Replacements in a helical minibinder against a fungal profilin

A phenylalanine on a strand of Tremellomycetes profilin marks the target site. It lies in a nonpolar patch of isoleucines and alanines where the strands meet a helix, with charged side chains around the edge. The binder has 86 residues and meets this surface with two helices. All structures and effects on binding described here come from computation, not experiment.

Target sequence: MSWQAYVDDQLLATGKVTKAAIIGKQGGIWAASSGYNLAQKEQDFVTKTAFKDPGAAQGNGITLAGFKFMTIKAEPDEVIGRKGERGVFLVPTTQAILIAEYDAPIQAADANIVVTKLADYLKGVGY

Starting binder: RKLEKNILFDQYVRQVFRRFDRIFDRLERRLDRRERRGRRRLGARRAGGRDRDDEDEDDRRIQRALARILRDQFKELARARRAAAA

At the start, Phe17 on binder helix 1 rests against target Ile80, Phe89, Ala108, Ala109 and Asn112. Binder Asp10 and Val13 lie on target Ile113, binder Arg14 pairs with target Asp110, and binder Asp21 and Asp25 pair with target Arg82. From helix 2, Phe74 covers target Lys73 and Ile80, while Arg81 reaches target Glu78, Asn112 and Thr116. Every replacement is made in the binder, and each round is compared with the incumbent, the best design so far.

Round 1. What does F24H+E28V do on helix 1?

Result: Computed binding goes down. Binder Phe24 lies against target Arg82 and Gly84, whereas the smaller, more polar histidine only grazes Gly84. Valine cannot reproduce the hydrogen bond from binder Glu28 to that glycine's backbone, and binder Asp25 loses its salt bridge to target Arg82. Either replacement could be responsible, and neither is kept.

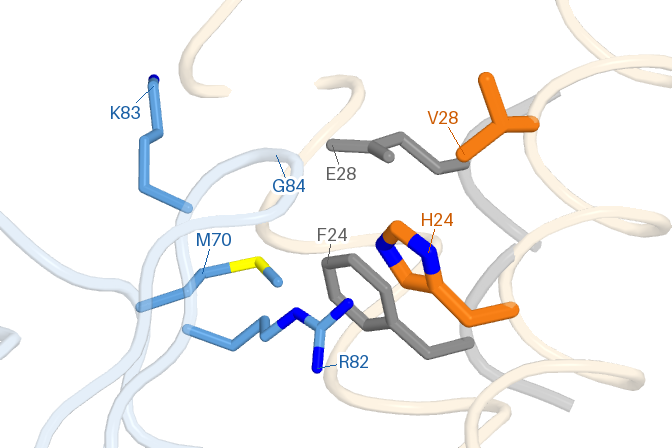
F24H+E28V beside target Met70, Arg82, Lys83 and Gly84, with old side chains gray, new ones orange and target residues blue. These views use one predicted model apiece and draw its polar contacts as dashes; the text counts only contacts that most of the models share.

Round 2. How does F17I, an exchange of nonpolar side chains on helix 1, fare?

Result: The predicted loss is large. Binder Phe17 spans the patch around target Phe89, but with isoleucine the binder cannot be placed reliably, so its new contacts are unknown. A short, branched side chain probably cannot cover the surface that a flat ring does. The starting design remains the incumbent.

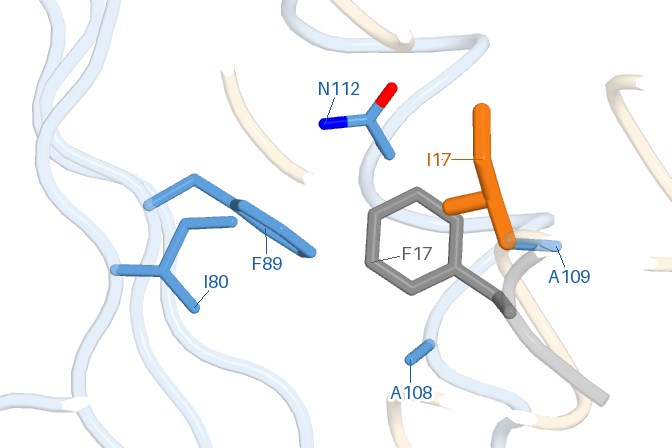
F17I laid onto the earlier pose, with target Ile80, Phe89, Ala108, Ala109 and Asn112.

Round 3. What follows from A67Q on helix 2?

Result: Computed binding goes up. Binder Ala67 scarcely reaches target Gln58 and Ile72. Glutamine hydrogen-bonds to target Gln58 and the Thr71 backbone and settles against Ile72, so its length and amide tip seem to bridge a gap that alanine leaves open. A67Q is carried forward.

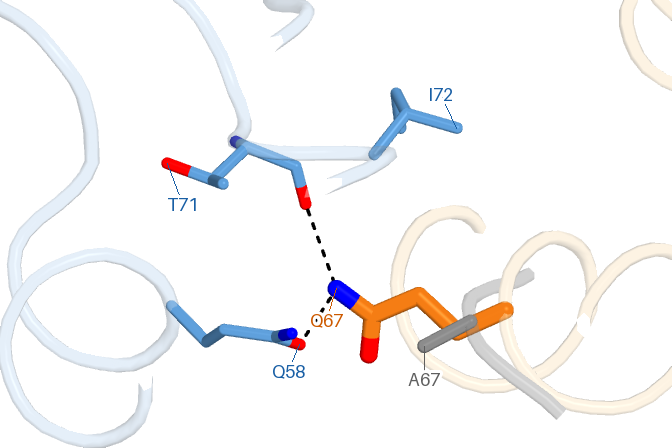
A67Q with target Gln58, Thr71 and Ile72.

Round 4. What is the effect of E28I on helix 1?

Result: It is predicted to be deleterious. In this incumbent, binder Glu28 only brushes target Gly84, and isoleucine finds no lasting partner. Binder Gln67 also comes off target Ile72. Like valine earlier, isoleucine offers no polar group to the target loop, which may be the reason. Glu28 stays.

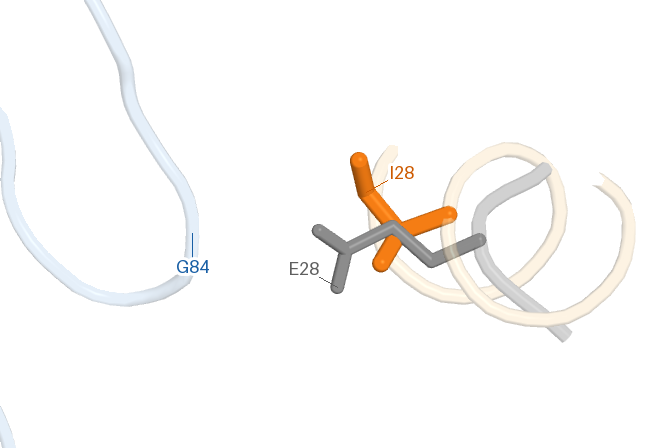
E28I near target Gly84.

Round 5. How does the design respond to F74E on helix 2?

Result: There is a predicted loss. Binder Phe74 lies on target Ile72 and Lys73, while glutamate gives up that packing and brings a negative charge near target Asp77. Binder Gln67 leaves target Ile72, and binder Arg81 loses its hydrogen bond to target Asn112. Lost nonpolar contact and repulsion probably both contribute, and the incumbent stands.

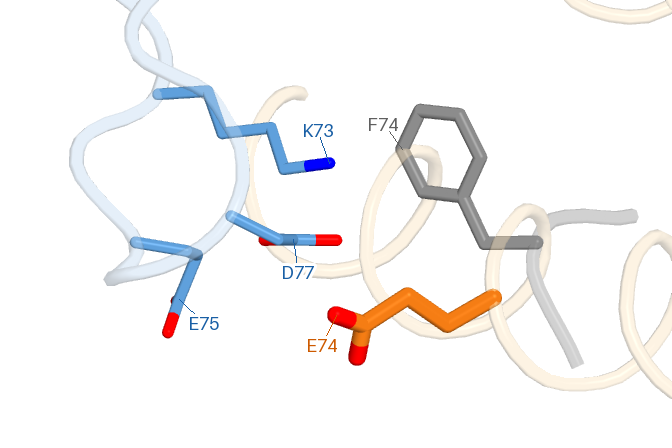
F74E with target Lys73, Glu75 and Asp77, the old binder laid onto the new pose.

Round 6. What happens with Q63S+F74L, both on helix 2?

Result: Computed binding goes down. Binder Gln63 hydrogen-bonds to the backbone of target Gln58 and Thr71, and the shorter serine reaches only Thr71. Binder Leu74 keeps target Lys73 but not Ile72, while binder Arg81 gains contact with target Thr116. This round cannot separate the two replacements, and the pair is dropped.

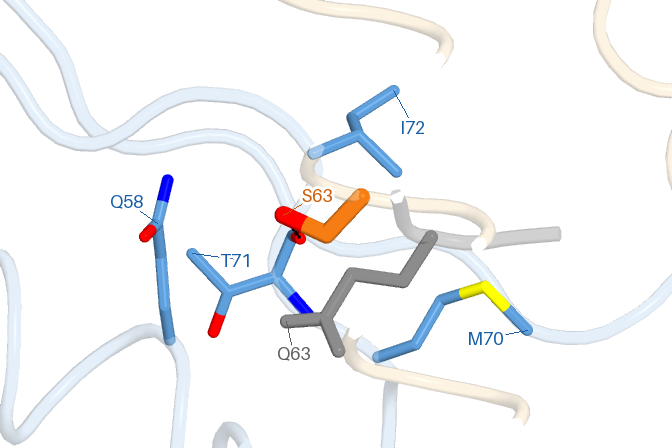
Q63S with target Gln58, Met70, Thr71 and Ile72.

Round 7. What comes of F74Y+A78R, a turn apart on helix 2?

Result: The pair is predicted to be deleterious. With its added hydroxyl, the ring at binder position 74 lies against target Asp77 instead of Ile72 and Lys73. Binder Ala78 touches that aspartate, but arginine forms no stable contact despite its opposite charge. Binder Gln67 also loses target Ile72. The cause could lie with either replacement, and both are discarded.

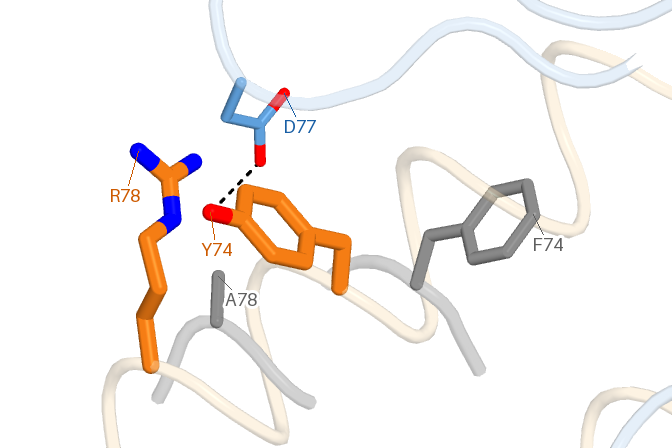
F74Y+A78R near target Asp77, the old binder laid onto the new pose.

Round 8. What does F74G do?

Result: It brings a predicted loss. Glycine has no side chain to lay on target Ile72 and hardly meets Lys73, and it may also loosen the helix. Binder Val13 and Arg81 gain packing, but binder Arg14, Gln63 and Gln67 give up contacts with target Ile113, Thr71 and Ile72, respectively. The incumbent still carries only A67Q.

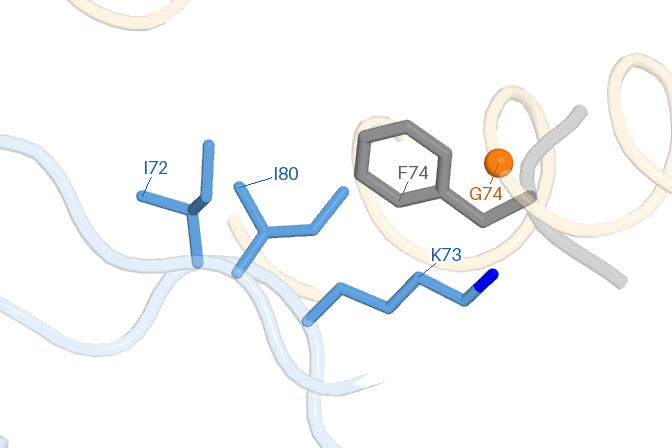
F74G with target Ile72, Lys73 and Ile80.

Round 9. How does F20V+D59E, with one replacement on each helix, fare?

Result: There is a predicted gain, which the local contacts do not explain. Binder Phe20 lies against target Ile72, Arg82 and Ala108, whereas valine just skims Ile72. Binder Asp59 touches target Met70 and pairs with Lys83, and glutamate does neither.

Elsewhere, binder Val13, Gln67 and Leu70 gain packing against target Ala109, Gln58 and Ile72, respectively, while binder Arg14 and Gln63 lose contacts. The helices may be settling differently, but neither replacement can be credited alone. Both are carried forward.

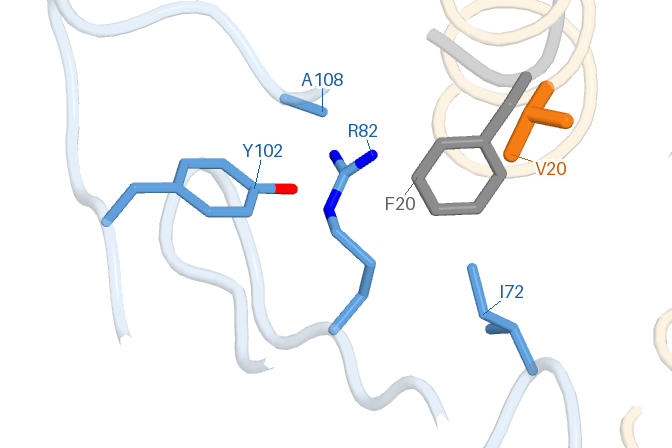
F20V with target Ile72, Arg82, Tyr102 and Ala108.

Round 10. What is the effect of D10E on helix 1?

Result: It is predicted to be neutral. Either acid at binder position 10 rests on target Ile113, but only aspartate forms a salt bridge with target Lys117. That bridge therefore seems to add little, as is common for charge pairs exposed to water. Asp10 stays.

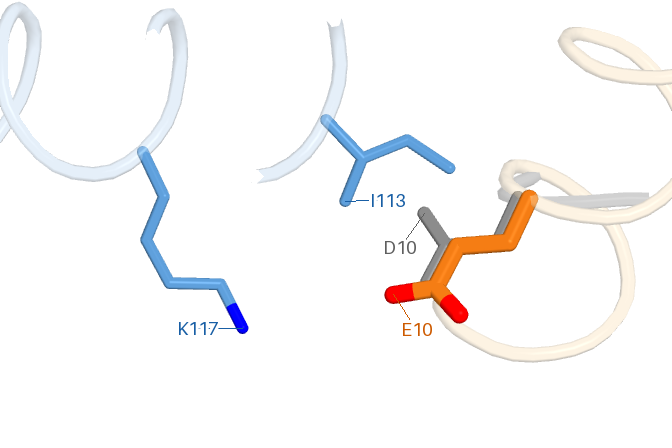
D10E with target Ile113 and Lys117.

Round 11. What follows from D56E on helix 2?

Result: Computed binding holds about level. Neither acid at binder position 56 keeps in contact with the target, and the charge is the same, so little changes for the interface. The replacement is not kept.

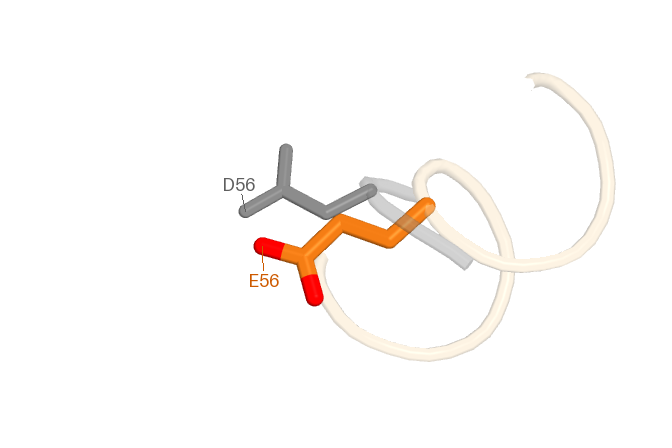
D56E, with no target residue close enough to draw.

Round 12. What does F74E do in the present incumbent?

Result: Computed binding goes down sharply. Binder Phe74 now covers target Ile72, Lys73 and Ile80. Glutamate forms a salt bridge with that lysine but sits near the like charge of target Glu78. Binder Arg81 loses its hydrogen bond to target Asn112, although binder Gln63 regains the target Thr71 backbone. A charge pair appears to be a poor substitute for nonpolar packing here, and the variant is dropped.

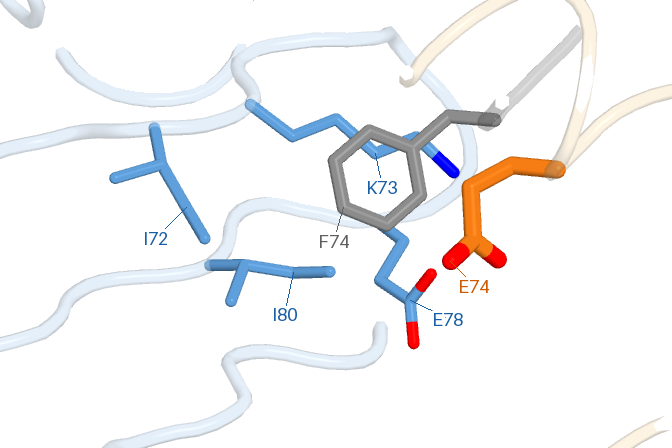
F74E with target Ile72, Lys73, Glu78 and Ile80.

Round 13. How does F74L fare by itself?

Result: It is predicted to be beneficial. Leucine covers target Ile72, Lys73 and Ile80 as phenylalanine does, suggesting that nonpolar bulk matters here and aromaticity is optional. Binder Lys75 gains contact with target Glu75. However, binder Phe17 leaves target Ile80, binder Gln63 leaves target Met70, and binder Asp25 loses its bridge to target Arg82, so the contacts do not fully explain the improvement. F74L joins the incumbent.

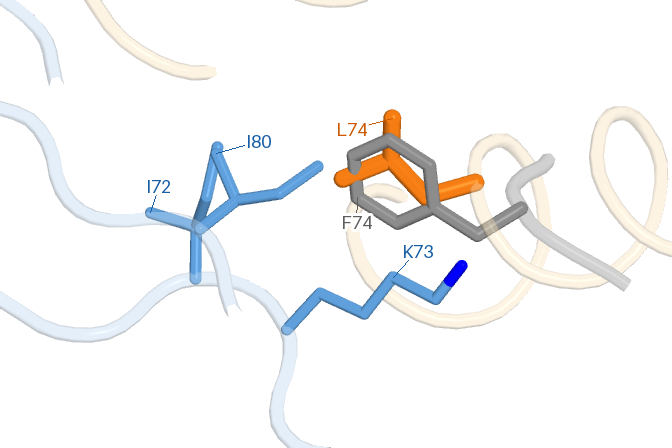
F74L with target Ile72, Lys73 and Ile80.

Round 14. How does Q63S fare by itself?

Result: There is a predicted loss. Binder Gln63 has no lasting contact in this incumbent, while serine hydrogen-bonds to the target Thr71 backbone and helix 1 recovers some contacts. Yet binder Leu74 comes off target Ile72 and Ile80, and binder Leu31 off target Met70, which may outweigh those additions. Serine could thus account for round 6, though the background differs. Gln63 stays.

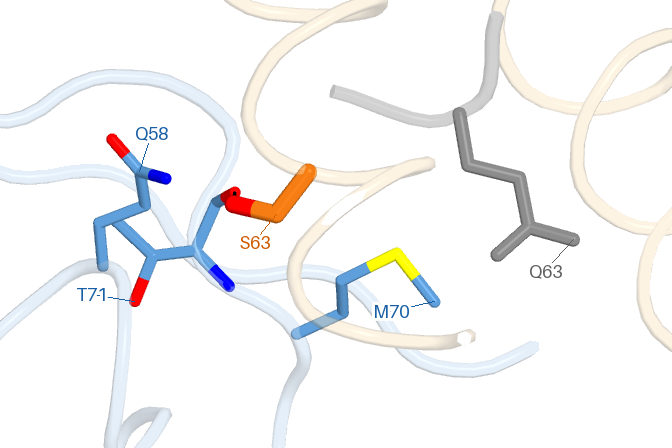
Q63S with target Gln58, Met70 and Thr71, the old binder laid onto the new pose.

Round 15. What comes of R29E, a charge reversal on helix 1?

Result: The predicted effect is neutral. Neither arginine nor glutamate at binder position 29 engages the target steadily, which probably explains why the sign of the charge matters so little. The incumbent is unchanged.

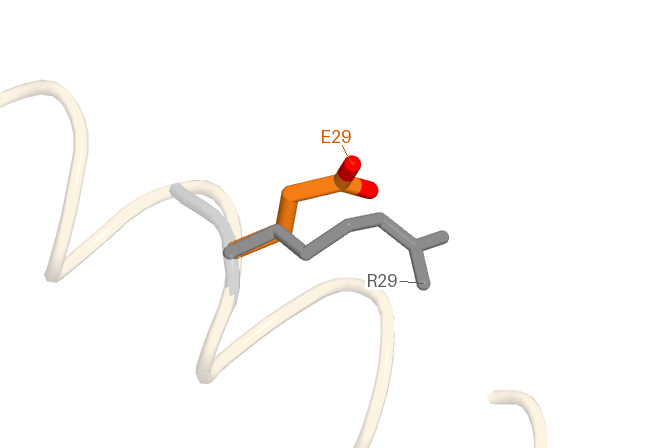
R29E, with no target residue close enough to draw.

Round 16. What happens with F17Y on helix 1?

Result: Computed binding is about the same. Both rings sit against target Phe89, Ala108, Ala109 and Asn112. Taken with the isoleucine variant, this suggests that the patch favors a flat aromatic side chain and tolerates a hydroxyl without rewarding it. The binder keeps Phe17.

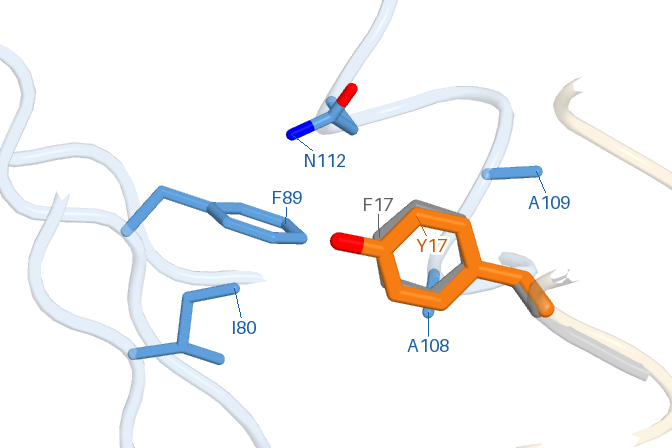
F17Y with target Ile80, Phe89, Ala108, Ala109 and Asn112.

Round 17. How does the design respond to R81S on helix 2?

Result: It is predicted to be strongly deleterious. Binder Arg81 hydrogen-bonds to target Asn112 and lies along Thr116, and serine reaches neither. Binder Leu74 also loses target Ile72 and Ile80, while contacts shift around binder Phe24, Leu27 and Gln67. The long arginine may tether helix 2 and so help seat the leucine. Arg81 is retained.

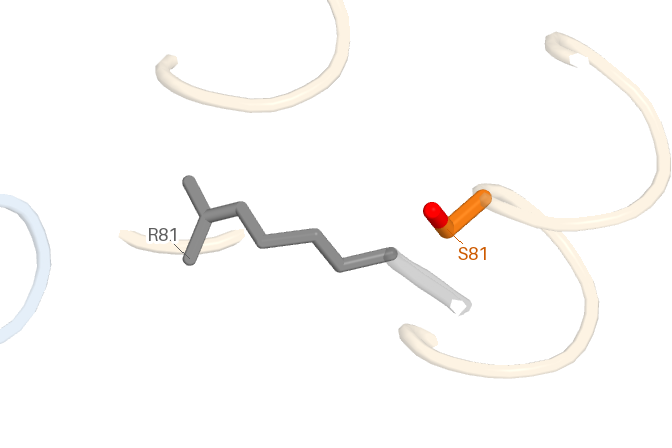
R81S, the old binder laid onto the new pose, with no target residue close enough to draw.

Round 18. What is the effect of A78L on helix 2?

Result: A large predicted loss follows. Binder Ala78 lightly touches target Lys73 and Asp77, but leucine finds no stable contact. Binder Leu74 loses target Ile72 and Ile80, and binder Lys75 loses target Glu75, despite new contacts for binder Phe17, Asp25 and Leu70. Extra bulk may displace helix 2, a reading that also fits the arginine in round 7. Ala78 stays.

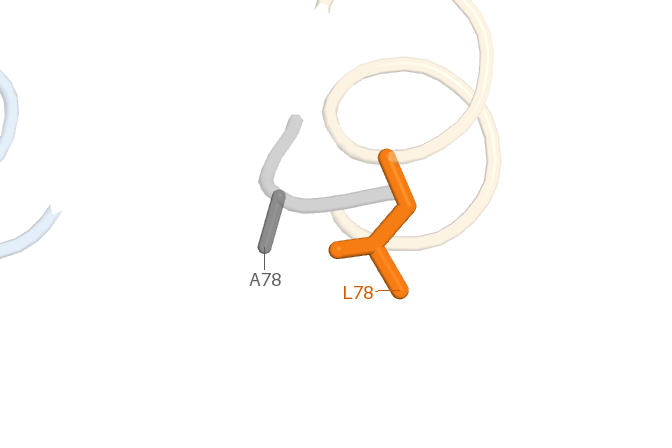
A78L, the old binder laid onto the new pose, with no target residue close enough to draw.

The best design overall is the incumbent from round 13, F20V+D59E+A67Q+F74L. It shows a large predicted gain over the start, and its interface is modelled with confidence.

Final binder: RKLEKNILFDQYVRQVFRRVDRIFDRLERRLDRRERRGRRRLGARRAGGRDRDDEDEDERRIQRALQRILRDQLKELARARRAAAA

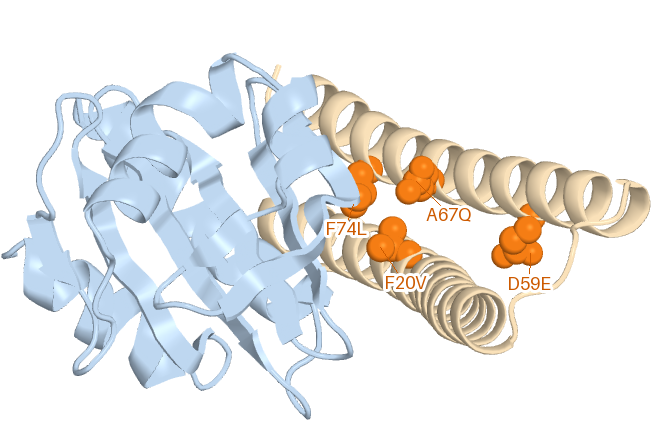
The final complex, with the target pale blue, the binder pale orange and side chains that differ from the start as orange spheres.

On helix 1, the predictions favor an aromatic ring, phenylalanine or tyrosine, at binder position 17 against target Phe89 and the neighboring helix. In the final model, binder Asp10 and Val13 cover target Ile113, and binder Phe24 and Leu31 cover target Met70. Binder Arg14 and Asp21 complement the charges of target Asp110 and Arg82, and binder Glu28 hydrogen-bonds to the target Gly84 backbone. Most of these supporting positions are not tested singly.

On helix 2, the predictions favor leucine at position 74 over target Ile72, Lys73 and Ile80, a small alanine at 78, and arginine at 81 reaching target Asn112 and Thr116. They also favor glutamine at binder positions 63 and 67 and the Val20 and Glu59 pair, although none of these holds a firm contact in the final model. They argue against isoleucine at binder position 17, branched nonpolar residues at 28, serine at 63 or 81, glutamate or glycine at 74, and bulk at 78. A new hydrogen bond or salt bridge is not expected to help if it comes at the cost of the nonpolar packing at position 74.